The nanobody covered a mostly helical surface of an MmcQ/YjbR family DNA-binding protein from Paenibacillus, where hydrophobic side chains lay among acidic and basic ones. All structures and binding changes described here were predicted by computation, and none was measured.

Target sequence: MNTTEIMEYALSKPGAAADRPFDNETDVLRVGGKMFALLPSGAAPGEGSVTLKCPPEEAELLRMQYPEAVKPGYHMNKRHWNTVRLDGSLDPQEIMDMVDVSYMLVRGSLSKKMQQHILQHGGSDWNES

Starting nanobody sequence: QVQLVESGGGLVQAGGSLRLSCAASRYTQPIYAMAWFRRAPGKEREFVAAIRESDGRTYYADSVKGRFTISRDHAKNTVSLQMNSLRPEDTAVYYCAIMLVEASVDDELDYFYWGQGTRVTVSA

Modelled complex:
């Protein structure tokens, strides 16, 4: 699974949008204005990565289960973020599950009013077009 | 992606019993809780029961406590709802759901994967 496929999957989530706030080299995916995925661009096939939010205990378990592919989040809070290598060692479904967890963790932190708005309208809250 | 399929719905007389089952199409990680919700005609969807994955703790809406029992079968990757002493007020479409991250087990906004539902009709 490559970074383009992950980008498309993440953007399929209700209210998900992408921007490049730091430079032209990293796509940031947001829901309700908060980051849930970071995708460095321009990596060679098999060398991409995605940085995702994770509950701290699950983050540690994933690092133990996949010690080569799952590392503490690069330049992020290491208790809550993991960087996942897209080198073929993880099944695509596992990576999609990690995206779903990150999305839900971040969406769940929003006010209930905002969450209802996102689910009812499904649109971009920050006008991505 | 994960598909949840409910079964066991049908028509039953008041005072009768039904057992609902929900199977996930594959094992998902992580799961915080699995739950049943229901939607009666003309009403909003409401919480029925939940079971926490880590320790098997169960939660019930007051309207079903003592009559309904939620259980989890890890080997078959299913969650079941045993419904006893059914009342006409229990008539609804029943939905299975999965909570991925810790939150309030009775809030439908905090559940991510949902089934399509199974209809339960309780005749007077």
């Amino acid at each position: 699974m490559n970074t383009t496929e992950i980008m498309e999957y993440a953007l399929s989530k209700p209210g998900a949008a992408a921007d490049r706030p730091f430079d032209n080299e990293t796509d940031v995916l947001r829901v309700g204005g908060k980051m849930f995925a970071l995708l460095p661009s321009g990596a060679a096939p098999g060398e991409g990565s995605v940085t995702l939010k994770c509950p701290p205990e699950e983050a540690e378990l994933l690092r133990m289960q996949y010690p080569e592919a799952v590392k503490p989040g690069y330049h992020m809070n290491k208790r809550h973020w993991n960087t996942v290598r897209l080198d073929g060692s993880l099944d695509p479904q596992e990576i999609m599950d990690m995206v779903d967890v990150s999305y839900m963790l971040v969406r769940g932190s929003l006010s209930k009013k905002m969450q209802q708005h996102i689910l009812q309208h499904g649109g971009s809250d920050w006008n991505e077009s | 992606q994960v598909q949840l399929v409910e079964s066991g719905g049908g028509l039953v007389q008041a005072g009768g019993s039904l057992r609902l089952s929900c199977a996930a199409s594959r094992y998902t990680q992580p799961i915080y809780a699995m739950a049943w919700f229901r939607r009666a005609p003309g009403k909003e969807r409401e919480f029925v029961a939940a079971i926490r994955e880590s320790d098997g703790r169960t939660y019930y809406a007051d309207s079903v406590k003592g009559r309904f029992t939620i259980s989890r079968d890890h080997a078959k990757n299913t969650v079941s709802l045993q419904m006893n002493s059914l009342r006409p007020e229990d008539t609804a479409v029943y939905y299975c759901a999965i909570m991925l991250v810790e939150a309030s087990v009775d809030d439908e906004l905090d559940y991510f994967y949902w089934g399509q539902g199974t209809r339960v009709t309780v005749s007077a």

Residues were numbered sequentially along each chain, without an antibody numbering scheme. At the start, most contacts came from the binder's third hypervariable loop, CDR3. Outside it, P30 in CDR1 rested against target E58, and framework residue Q1 hydrogen-bonded to target Y9. Each round made one replacement in the running best, initially the starting nanobody.

Round 1 made F112->A in CDR3, which was predicted to be strongly affinity-reducing. The phenylalanine had nestled against target K13, D100, Y103 and M104, and with alanine the binder could not be placed reliably. A methyl group probably left too much of that patch uncovered. F112 was kept.

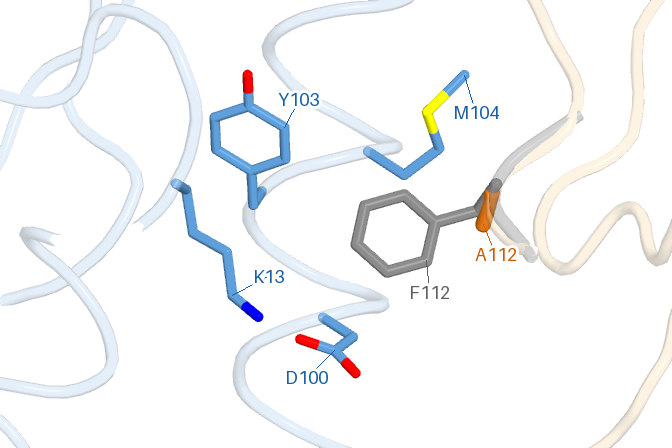
F112->A laid onto the earlier pose, with the old side chain gray, the new one orange, and target K13, D100, Y103 and M104 blue. Dashes in these pictures mark polar contacts in a single prediction; the text follows the consensus of the predictions, so the two can differ.

In round 2, the CDR3 variant Y111->D performed worse than the running best in the prediction. The tyrosine had only grazed target M104 and R107. The variant adopted a different pose, with the aspartate near target E60. Repulsion between the two acids may have contributed, although the change of pose made the cause hard to isolate. Y111 stayed.

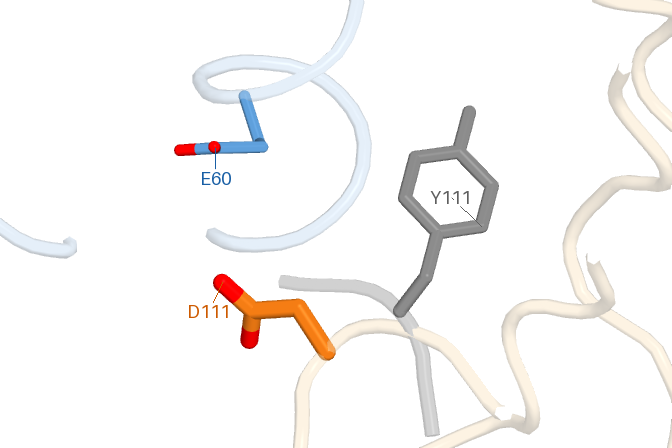
Y111->D near target E60, with the old binder laid onto the new pose.

Round 3, L100->P in CDR3, gave much worse expected binding. The leucine had lain against target D100 and V101, and the variant had no dependable bound position. Proline shortens the hydrophobic reach, removes a backbone NH and restricts the backbone, so either lost packing or a distorted loop could have been responsible. The leucine was retained.

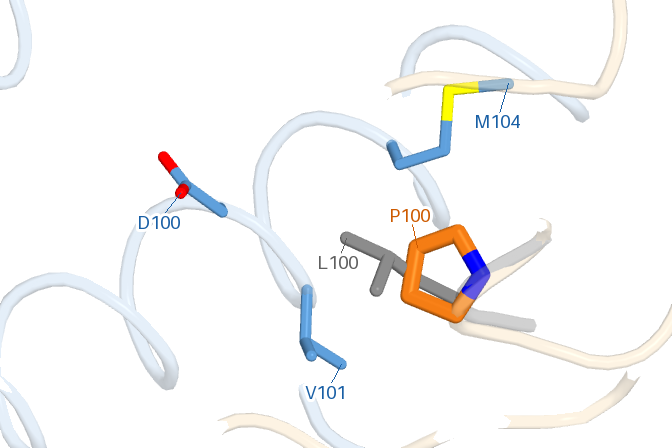
L100->P laid onto the earlier pose, beside target D100, V101 and M104.

With R26->D in CDR1, the binder of round 4 fell far below the running best in predicted binding. The arginine had made only marginal contact with target Q93, yet no convincing complex formed without it. That contact did not explain so large a loss, though an acid placed near target D97 might have been repelled. The replacement was dropped.

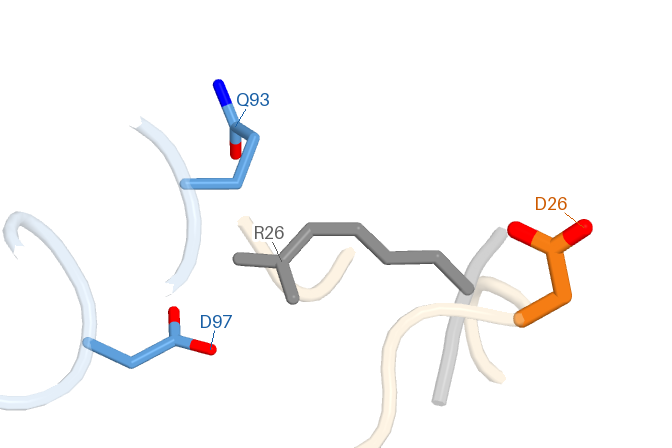
R26->D laid onto the earlier pose, beside target Q93 and D97.

Round 5 introduced D110->R in CDR3, and predicted binding moved upward. The aspartate had formed a salt bridge with target K112, whereas the arginine lay against target G108. Glycine leaves the helix backbone exposed, and a long side chain could plausibly cover it, but these contacts alone did not show why giving up a salt bridge helped. This variant became the running best.

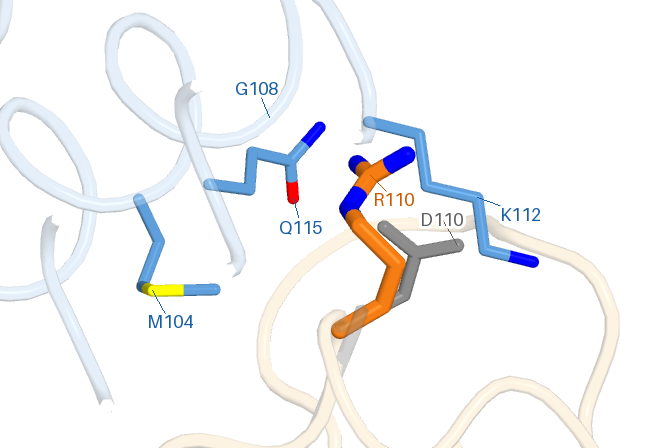
D110->R with target M104, G108, K112 and Q115.

The CDR3 replacement L109->E, in round 6, was computed to reduce affinity sharply. The leucine had packed against target K112 and Q116 while its backbone hydrogen-bonded to target R107. Glutamate left the binder's placement uncertain despite the nearby lysine, suggesting that the site relied on nonpolar contact with the stems of those side chains. L109 remained.

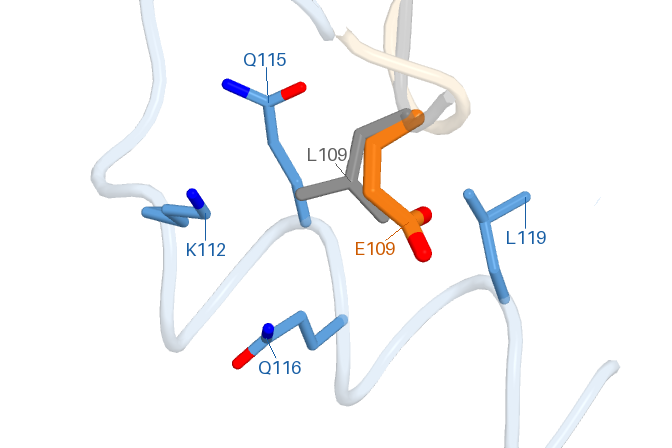
L109->E laid onto the earlier pose, beside target K112, Q115, Q116 and L119.

Modelled against the target in round 7, the F112->R variant performed far worse than the running best. The CDR3 ring's contacts with target K13, D100, Y103 and M104 gave way to an unresolved binding mode. Arginine is large and could in principle pair with target D100, so this result, together with that for alanine, pointed to a need for hydrophobic bulk. The variant was set aside.

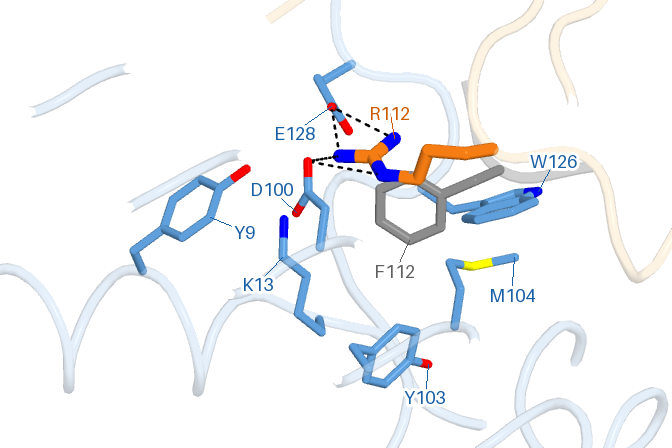
F112->R with target residues including K13, D100, Y103 and M104.

For L109->D in round 8, the prediction was much poorer binding. No reliable complex emerged to preserve this CDR3 residue's packing against target K112 and Q116 or its backbone bond to target R107. Aspartate carries the charge of glutamate on a shorter chain, and presumably substituted for a hydrophobic surface no better. The running best was unchanged.

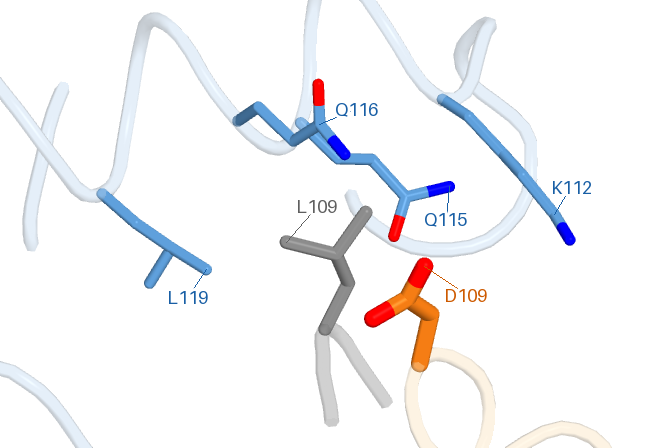
L109->D with target K112, Q115, Q116 and L119.

With Y32->K in CDR1, the binder of round 9 was predicted to outperform the running best. The tyrosine had made no persistent contact, while the lysine formed a salt bridge with target E58. Binder R26 also settled against target Q93. The gain probably came from putting a flexible, positive side chain within reach of a target acid. K32 was carried forward alongside R110.

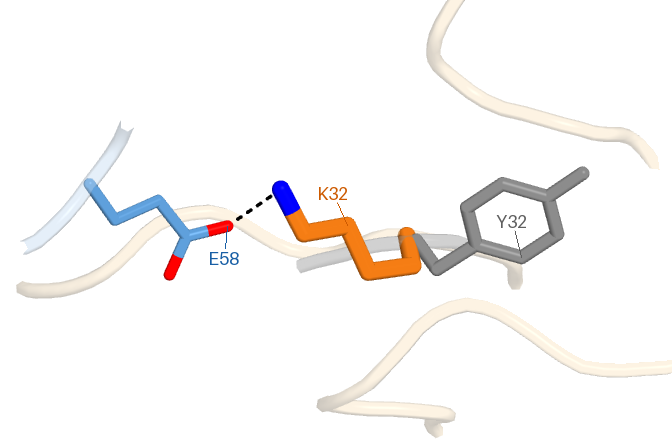
Y32->K with target E58.

Round 10 made L109->G in CDR3, and computed binding moved steeply downward. The side chain that had lain against target K112 and Q116 was gone, and the binder found no well-defined position. Glycine adds no charge and could still offer a backbone bond to target R107, so loss of leucine's packing was the simplest explanation for all three replacements here. Leucine was again kept.

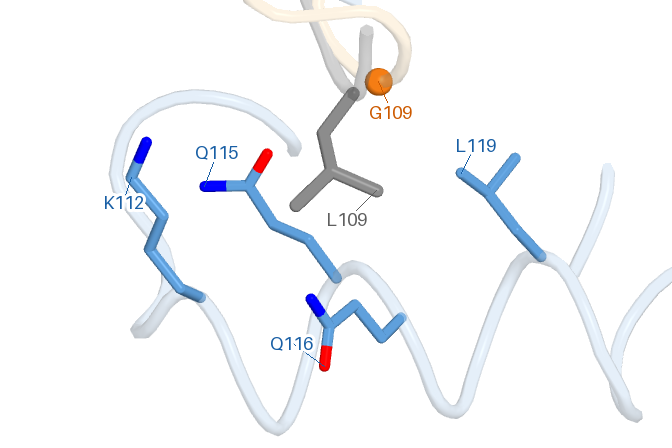
L109->G with target K112, Q115, Q116 and L119.

In round 11, R110->E in CDR3 was predicted to be affinity-reducing. Contact with target G108 was exchanged for a salt bridge with target K112, which also paired with binder D107, while binder R26 lost its packing against target Q93. Both acids at position 110 had thus bridged to the lysine and ranked below arginine, perhaps because an exposed ion pair repays little of the cost of shedding water. R110 was retained.

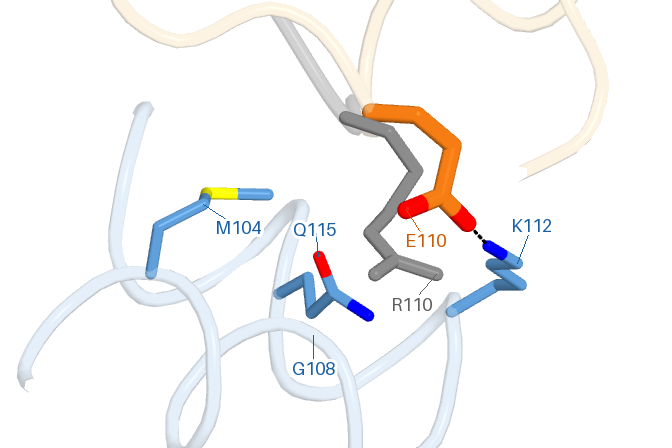
R110->E with target M104, G108, K112 and Q115.

The R110->Q variant of round 12 performed about on par with the running best in the model. In place of arginine's packing against target G108, glutamine hydrogen-bonded to that residue's backbone, and binder R26 no longer rested on target Q93. A positive charge therefore seemed unnecessary at this CDR3 position, and the lost R26 contact was unlikely to explain the glutamate result by itself. The running best kept its arginine.

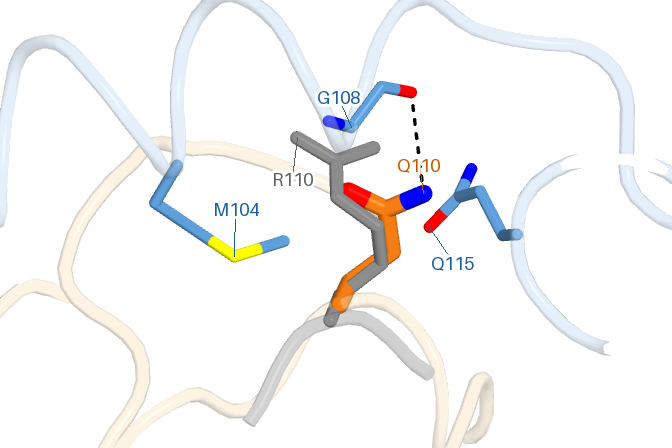
R110->Q with target M104, G108 and Q115.

Round 13, V101->W in the binder's CDR3, gave far weaker expected binding. The valine had fitted against target M104 and L105, and with tryptophan no trustworthy arrangement was found. Both side chains are hydrophobic, so the likely difficulty was size, with the indole crowding a closely packed spot. The valine stayed.

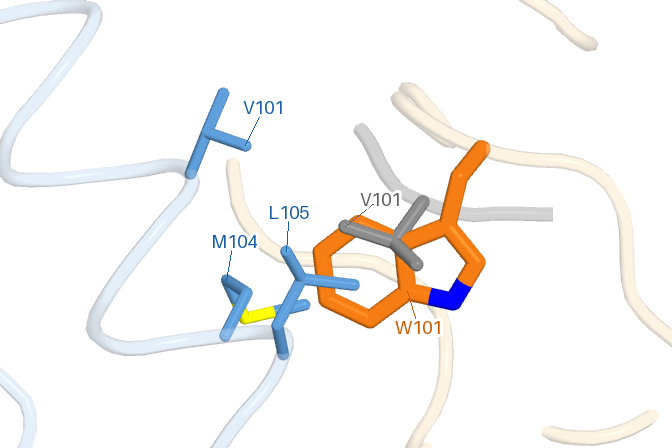
Binder V101->W with target V101, M104 and L105.

With P30->F in CDR1, the binder of round 14 surpassed the running best in predicted binding. By this stage the proline had no stable target contact, whereas phenylalanine packed against target E58, L62, D97, M98 and V101. Neighbouring binder Q29 traded its contact with target D97 for hydrogen bonds to target Q65 and E94. The ring appeared to fill a partly hydrophobic patch between helices, and removing proline may also have let the loop adjust. F30 joined K32 and R110 in the running best.

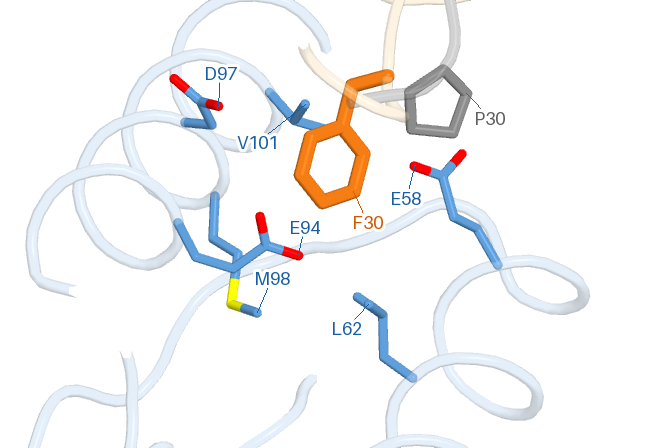
P30->F with target E58, L62, E94, D97, M98 and V101.

Round 15 made R110->Y in CDR3, and predicted binding showed no clear movement. Tyrosine kept the contact with target G108 and added both packing and a hydrogen bond with target Q115. The extra contacts brought no evident benefit, consistent with a position that accepted varied side chains but disfavored acids. The replacement was not carried forward.

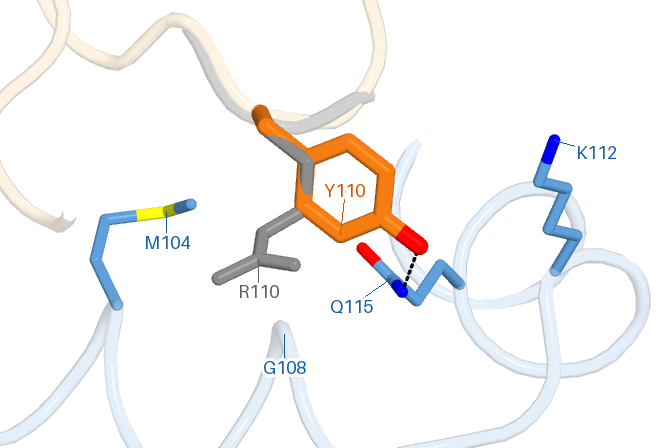
R110->Y with target M104, G108, K112 and Q115.

The best design overall was that of round 14, combining P30->F, Y32->K and D110->R. It ranked far above the start in predicted binding, and its interface was modelled with confidence.

Final nanobody sequence: QVQLVESGGGLVQAGGSLRLSCAASRYTQFIKAMAWFRRAPGKEREFVAAIRESDGRTYYADSVKGRFTISRDHAKNTVSLQMNSLRPEDTAVYYCAIMLVEASVDDELRYFYWGQGTRVTVSA

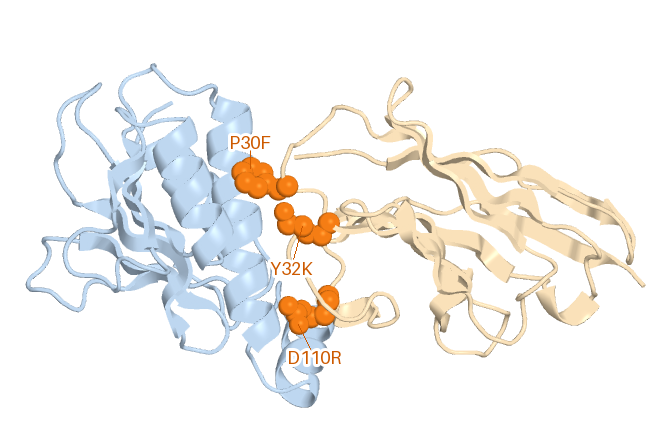
The whole final complex, with the target pale blue, the binder pale orange, and the side chains that differ from the start as orange spheres.

Taken together, the predictions favored a binder that engaged this surface with both CDR3 and CDR1. In CDR3 they called for hydrophobic side chains of suitable size: L100 against target D100, a compact V101 against target M104 and L105, L109 along target K112, Q115 and Q116, and the F112 ring against target K13, D100, Y103 and M104. In CDR1 they favored an aromatic ring at position 30, reaching target L62, M98 and V101, and basic residues facing target acids, with K32 paired to E58 and R26 to D97 in the final complex. Binder Q1, T28, Q29 and Y113 supplied hydrogen bonds whose importance was not tested. At binder position 110, arginine, glutamine and tyrosine served about equally over target G108.

The binder changes that the predictions disfavored were acids at positions 26, 109, 110 and 111, proline at 100, tryptophan at 101, glycine at 109, and alanine or arginine at 112. Even beside target K112, they preferred a side chain lying against the target's helices to an acid offering a salt bridge.